User: The target is a heme-degrading domain-containing protein from Eubacteriales.

Target sequence: MATDYQEAIRILSEQEKILQFDSFTSEDAWKLGNIMVEEIRNQGIDLTVSIRKMNGHIIFAYASEGANLNHQNWTDRKFNMVSYMECSSLLATARAHFLGRSLVEDFGLNYEEYKLCGGGFPIRVNGCMTHVITVSALAHEKDHAFIVGCLEKFLGKKAPAMDMEIPML

Starting minibinder: SLTPEERKAEAARLLEEAYKELEKQMGPENAARVKELAEEYKKIRNKDSEAALDLKWEIFAIFLEKKVDKNLSRTFFLALIR

A model of the two together, with the target as the first chain:
């Protein structure tokens, strides 16, 4: 059965609507980062994590023992995609599928710097993107789900799950 | 280095040049529609992110339909989000 990208867009949009912040400080980044590290350890997975201000300043970073520079390079590409599309990178990917287009090529962007895949998520304070969370090393849909799960824990909120297959572009 | 005000002024200048090029590539009616959507996007982007994103994607759709030059598309959207 083909993926219902209109439904995927609805679910992913709802996740971003629910998972917002009243404020986000460096102390919040440390606390959220520690939730992510603990979850990496609990799941026994390898993951690279960063939290960056919109200008690119990294205020939290962690790399599990099995993570490597390639995973870091992927987080850079996801950061750029969230910054450009102003939504989670999986939502941007679902919208690209819905349009039937490669938005990277269509807008003259460079695949070395931008990638349509999950694992980037905006931190919004009062509707304004202030930071981006990126993770890499899992299947990209699972990278996205990892962020959502950690945000749910941090915020004490529940968002709809994304279970659909959304091939990266 | 540029101040925040200088960066906004540079973005506004780039958008104005982009609108002139858009008129050439898609005609004045479609370029005026893009400008209308972009102005509404800027008004609401920090108040209603979902509505703002829908406006941005509507602009994307026009650019794709009218086969706007890739370099112009890149310049326009980078300036728009500043």
């Amino acid at each position: 059965m083909a993926t219902d990208y209109q439904e995927a867009i609805r679910i992913l949009s709802e996740q971003e609507k629910i998972l917002q912040f009243d404020s986000f400080t460096s102390e919040d980044a440390w606390k959220l980062g520690n939730i992510m590290v603990e979850e990496i350890r609990n799941q026994g997975i390898d993951l690279t994590v960063s939290i960056r201000k919109m200008n690119g300043h990294i205020i939290f970073a962690y790399a599990s023992e099995g993570a490597n520079l390639n995973h870091q390079n992927w987080t850079d590409r996801k950061f750029n995609m969230v910054s450009y599309m102003e939504c989670s990178s999986l939502l941007a990917t679902a919208r690209a599928h819905f349009l039937g287009r490669s938005l990277v090529e269509d807008f003259g962007l460079n695949y070395e710097e931008y990638k349509l895949c999950g694992g980037g998520f905006p931190i919004r304070v009062n509707g304004c993107m202030t930071h981006v969370i990126t993770v890499s090393a899992l299947a990209h849909e699972k990278d996205h789900a990892f962020i959502v799960g950690c945000l749910e824990k941090f915020l004490g909120k529940k968002a709809p799950a994304m279970d659909m297959e959304i091939p990266m572009l | 280095s540029l101040t925040p005000e200088e960066r906004k002024a540079e973005a506004a200048r780039l958008l104005e040049e982009a609108y002139k090029e858009l008129e050439k590539q898609m005609g004045p009616e479609n370029a005026a529609r893009v400008k209308e959507l972009a102005e509404e996007y800027k008004k609401i982007r920090n108040k209603d992110s979902e509505a703002a994103l829908d406006l941005k994607w509507e602009i994307f759709a026009i650019f794709l339909e009218k086969k706007v030059d890739k370099n112009l598309s890149r310049t326009f959207f980078l300036a728009l989000i500043r």

All structures and binding effects here come from a computer model's assessment of the interface, not from measurement.

What do the binder mutations S49P and A61E do?

Reply: S49 rests against target R124, while A61 has no stable target contact. The variant is predicted to bind better and becomes the parent sequence. P49 keeps target R124 and adds G127, and E61 reaches target L99, though binder K70 loses target E105. The added packing may explain the gain, but neither mutation can be credited alone.

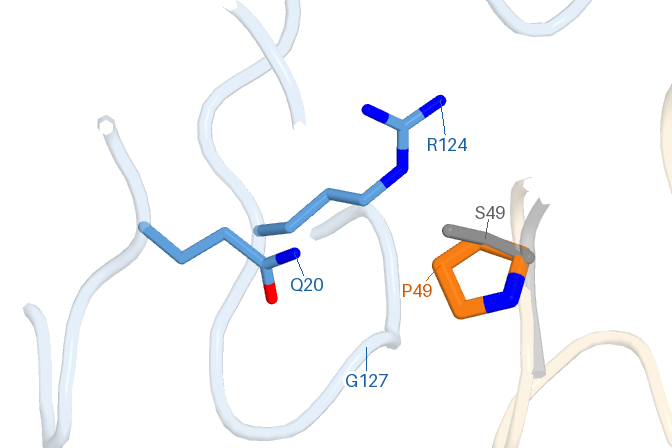
S49P is shown with the old side chain in gray, the new one in orange, and target Q20, R124 and G127 in blue. In every panel, a dashed line is a polar contact in that particular model; some don't hold up in repeat predictions, and the text doesn't count them.

User: What about F60M on that parent sequence?

Reply: F60 lies against target Y84, M85 and F107. Predicted affinity rises, so the mutation is kept. M60 retains target M85 and F107 but not Y84, and binder R74 loses target L109. The contacts alone don't explain the gain, though flexible methionine may fit this hydrophobic patch more easily than a rigid ring.

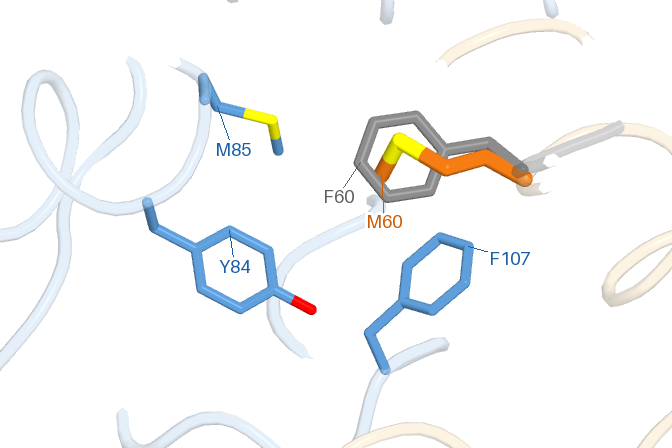
F60M is shown with target Y84, M85 and F107.

User: And S73A with L78E?

Reply: S73 touches target F107, and L78 touches target Y84. The pair is predicted to be harmless but brings no gain, so the parent sequence stays. A73 still meets target F107, while E78 only grazes target Y84 and Y114. This suggests that neither the serine hydroxyl nor close packing at 78 is essential.

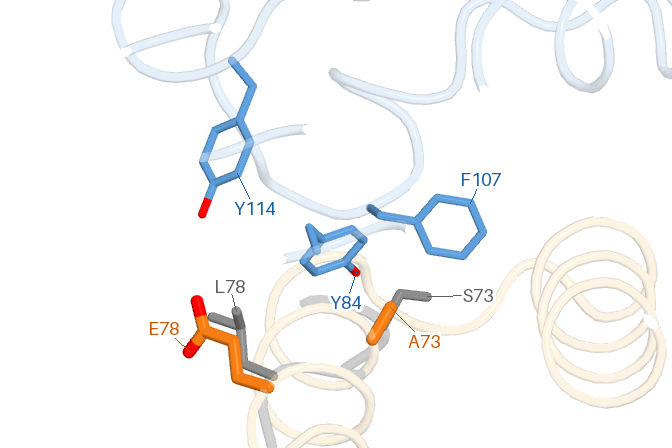
S73A and L78E are shown with target Y84, F107 and Y114.

User: How does L53K fare?

Reply: L53 sits against target C87. Predicted affinity falls, and the mutation is dropped. K53 puts its positive charge near target R124. Binder E50 and D54 lose their salt bridges to target K17 and R95, and target C128 meets binder P49 instead of N46. Charge repulsion and the loss of a nonpolar contact probably unsettle this region.

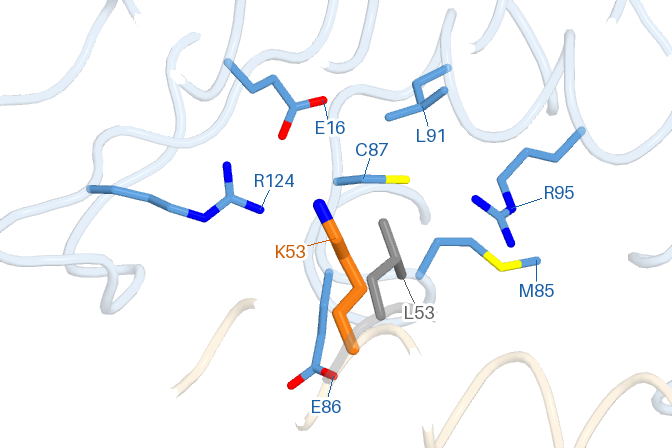
L53K is shown with nearby target residues, including C87, R95 and R124.

User: What happens with K20P, K35R and Y41K together?

Reply: K20 and K35 have no consistent target contact, while Y41 hydrogen-bonds to target E86. This variant ranks better, and all three mutations carry forward. K41 forms a salt bridge with target E86, and binder R74 regains target L109, though W57 loses target M85. Since P20 and R35 stay off the interface, the new charge pair is the likeliest cause, but it is not tested alone.

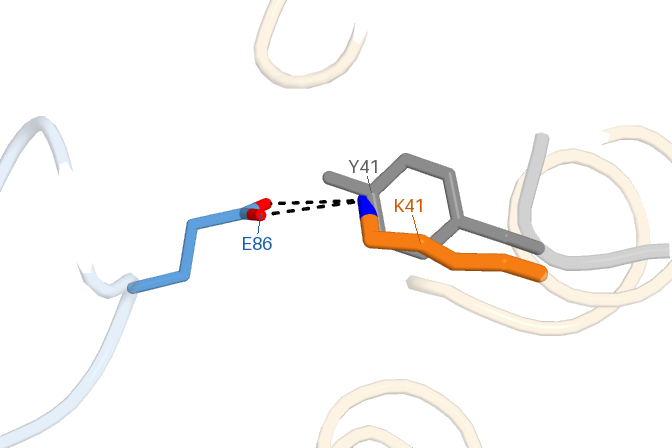
Y41K is shown with target E86.

User: What about N46K, L78Q and I81R?

Reply: N46 contacts target C128, L78 contacts target Y84, and I81 lies against target Y84 and E86. Predicted affinity decreases sharply, so the parent sequence stands. K46 and Q78 keep those partners, but R81 trades its packing for a hydrogen bond to target S83, and binder P49 loses target R124. Losing isoleucine's nonpolar contact is a plausible cause, although the other mutations may contribute.

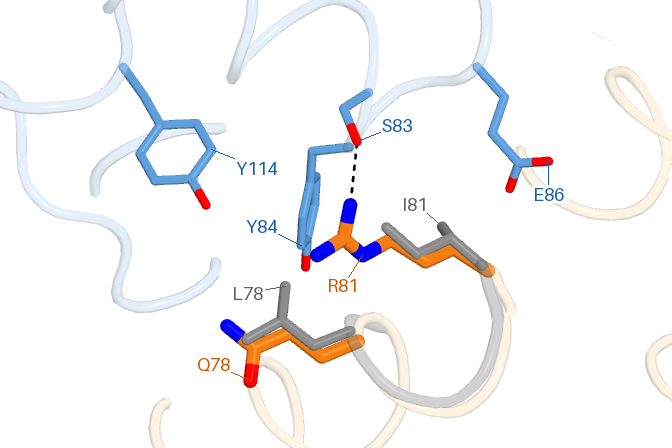
I81R and L78Q are shown with target S83, Y84, E86 and Y114.

User: What do E23A and R82M do?

Reply: Neither E23, in the binder's first helix, nor R82, at its C-terminus, has a lasting target contact. The variant ranks about the same and is not adopted. The new side chains also stay off the target, which probably explains the result. Binder W57 picks up target A96 and K70 picks up target E105, with no evident benefit.

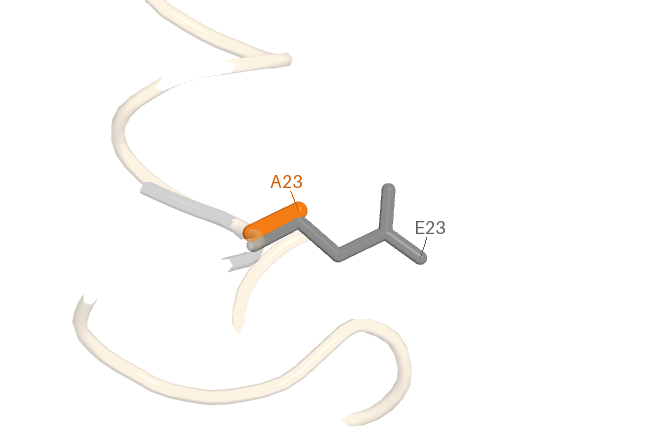
E23A is shown with no target residue close enough to draw.

User: And E23A alone?

Reply: E23 again starts without a target partner. Predicted affinity is essentially unchanged, and the parent sequence keeps its glutamate. A23 makes no stable contact either, so this position appears to matter little to the interface.

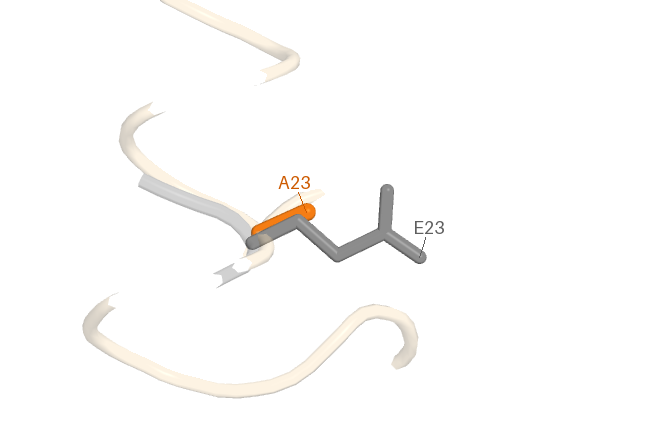
The close-up shows E23A, with the target too distant to appear.

User: How about A11G with P49W?

Reply: A11 has no regular target contact, while P49, in the third helix, touches target R124 and G127. The pair is predicted to be helpful and joins the parent sequence. W49 keeps both partners and extends to target E16 and K17. Binder N46, L64 and K70 also gain target G127, L103 and G108, respectively. The broad indole ring probably covers surface that proline cannot reach, including the nonpolar stems of charged side chains. G11 remains off the interface, but its contribution is not separated.

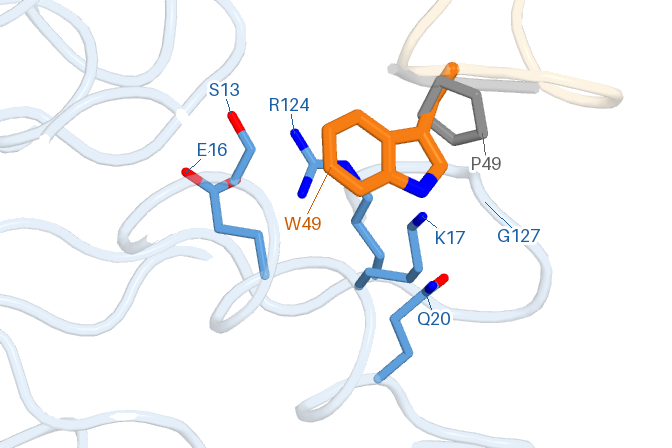
P49W is shown with target S13, E16, K17, Q20, R124 and G127.

User: What does W57Y do?

Reply: W57 nestles against target R95, L99 and L103. The variant is predicted to bind about as well, and tryptophan stays. Y57 keeps target R95 and L99 and touches M85. Binder M60 takes up target L103, while W49 loses target K17. A smaller aromatic ring seems sufficient, perhaps because the nearby methionine covers what it leaves.

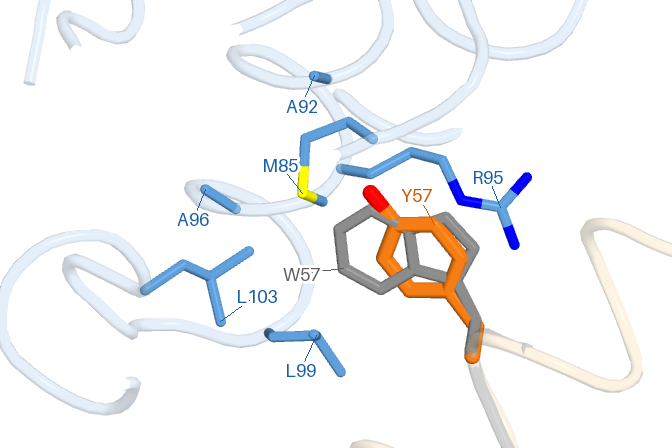
W57Y is shown among target residues including M85, R95, L99 and L103.

User: And K70R?

Reply: K70 touches target E105 and G108 and forms a salt bridge with E105. Predicted affinity holds level, leaving the parent sequence as it is. R70 keeps target G108 and replaces the salt bridge with a hydrogen bond to the E105 backbone. One polar contact may simply substitute for the other.

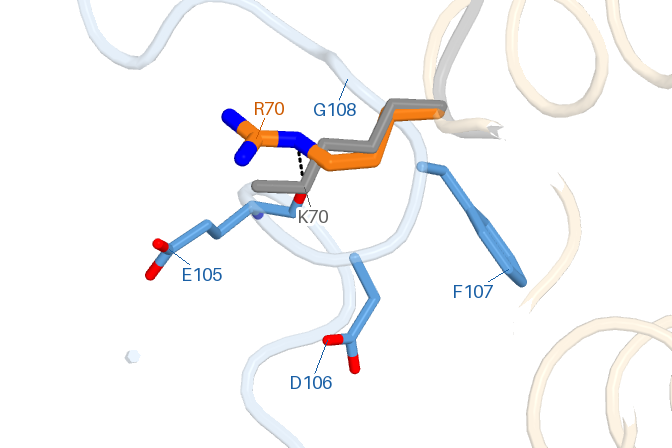
K70R is shown with target E105, D106, F107 and G108.

User: What comes of S1V, L64F and F77L?

Reply: S1 has no stable target contact. L64 lies against target R101, L103, D106 and F107, and F77 against target Y84 and F107. The combination is predicted to be harmful and is discarded. V1 stays off the target and F64 adds target L99, but L77 loses target Y84. Binder K70 loses its salt bridge, and binder R74 rearranges its hydrogen bonds. Removing the ring at 77 or crowding position 64 could be responsible, and this variant cannot distinguish them.

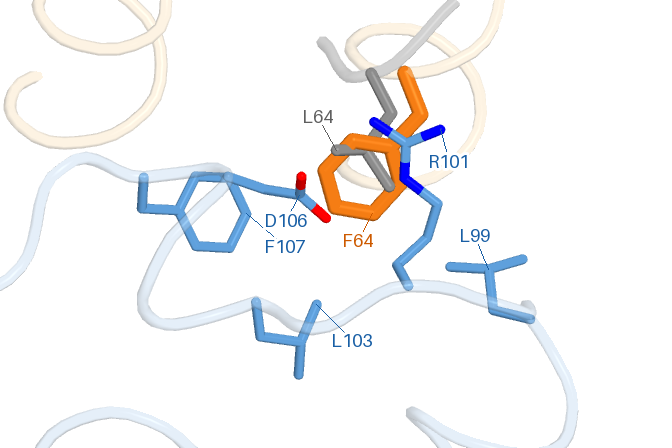
L64F is shown with target L99, R101, L103, D106 and F107.

User: What if K70R comes with E50D?

Reply: E50 forms a salt bridge with target K17, while K70 pairs with target E105 and touches G108. The ranking hardly moves, and neither mutation is kept. D50 and R70 preserve both salt bridges, with D50 also resting against target K17 and R70 still touching target G108. Both sites seem to tolerate a change in side-chain length.

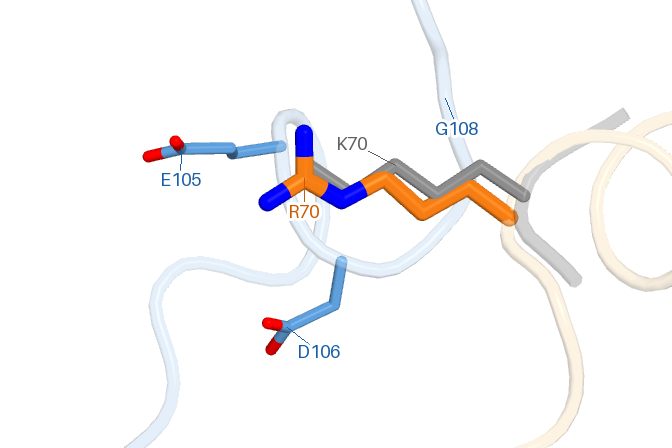
K70R is shown with target E105, D106 and G108.

User: How does E50Q compare?

Reply: E50 is the charge partner of target K17. The mutation is predicted to be harmless, with no gain to carry forward. Q50 still touches that lysine but cannot form the salt bridge. The bridge therefore seems to add little, as is common for charge pairs that compete with water.

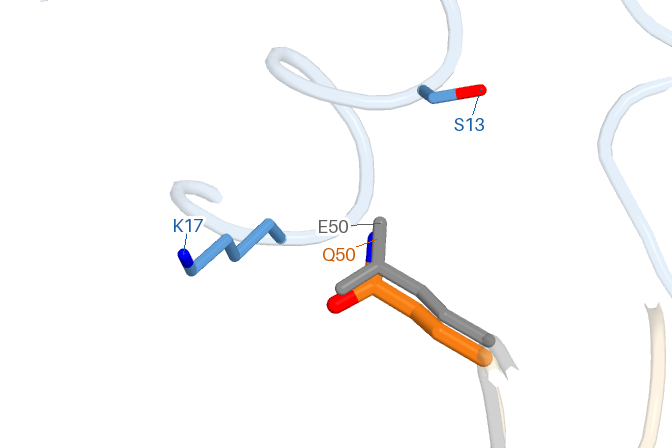
E50Q is shown with target S13 and K17.

User: What about W49E, L53E and E61R?

Reply: W49 covers target E16, K17, R124 and G127, L53 meets target E86 and C87, and E61 touches target L99. The variant is predicted to bind far worse and is set aside. E49 and E53 form salt bridges with target R124 and R95, respectively, but most of the old packing at these positions disappears, and R61 has no lasting contact. The new charge pairs probably cannot repay the lost packing and the cost of stripping water from carboxylates, though no single mutation can be blamed.

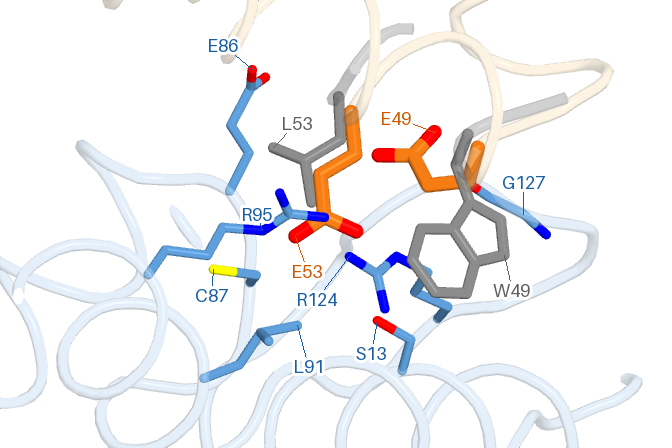
W49E and L53E are shown with target residues including E86, C87, R95, R124 and G127.

User: Which design ranks best overall, and what does this target want from a binder?

Reply: The best is the parent sequence established by A11G and P49W: SLTPEERKAEGARLLEEAYPELEKQMGPENAARVRELAEEKKKIRNKDWEAALDLKWEIMEIFLEKKVDKNLSRTFFLALIR

Relative to the start, it carries A11G, K20P, K35R, Y41K, S49W, F60M and A61E. It is predicted to bind far better, and its interface is modelled with confidence.

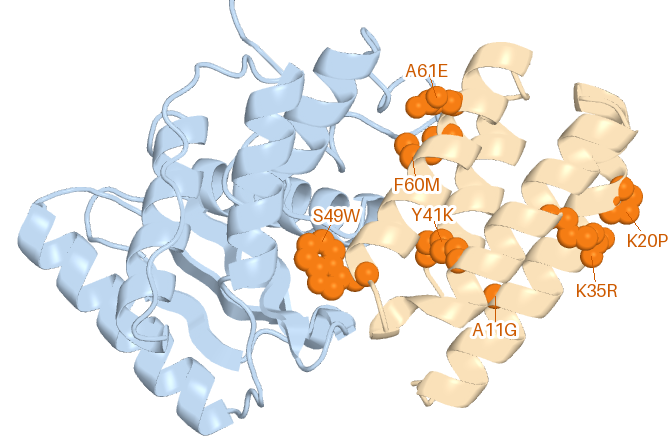
The final complex is shown with the target in pale blue, the binder in pale orange, and side chains that differ from the start as orange spheres.

The predictions favor a largely hydrophobic face on the binder's third and fourth helices. That means tryptophan or tyrosine at 57 against target R95 and L99, and methionine over phenylalanine at 60 against target M85 and F107. Leucine suits 53, beside target C87. Binder L64, F77 and I81 extend this face across target L103, F107 and Y84, and a broad aromatic at 49 spans target E16, K17, R124 and G127, although support for these four comes from combined mutations.

Around that face, the favored design pairs binder K41 and K56 with target E86, and binder D54 with target R95, while binder R74 hydrogen-bonds to the target backbone at F107 and G108. Of these, only position 41 is varied. Binder positions 50, 70, 73 and 78 appear tolerant, and G11, P20 and R35 have no demonstrated benefit of their own.

The predictions argue against lysine at 53, and probably any charge there. They also disfavor combining a bulkier 64 with a smaller 77. Above all, they favor keeping nonpolar packing: both of the largest drops in predicted affinity come in variants that trade it, at 81 or at 49 and 53, for a charged side chain's hydrogen bond or salt bridge.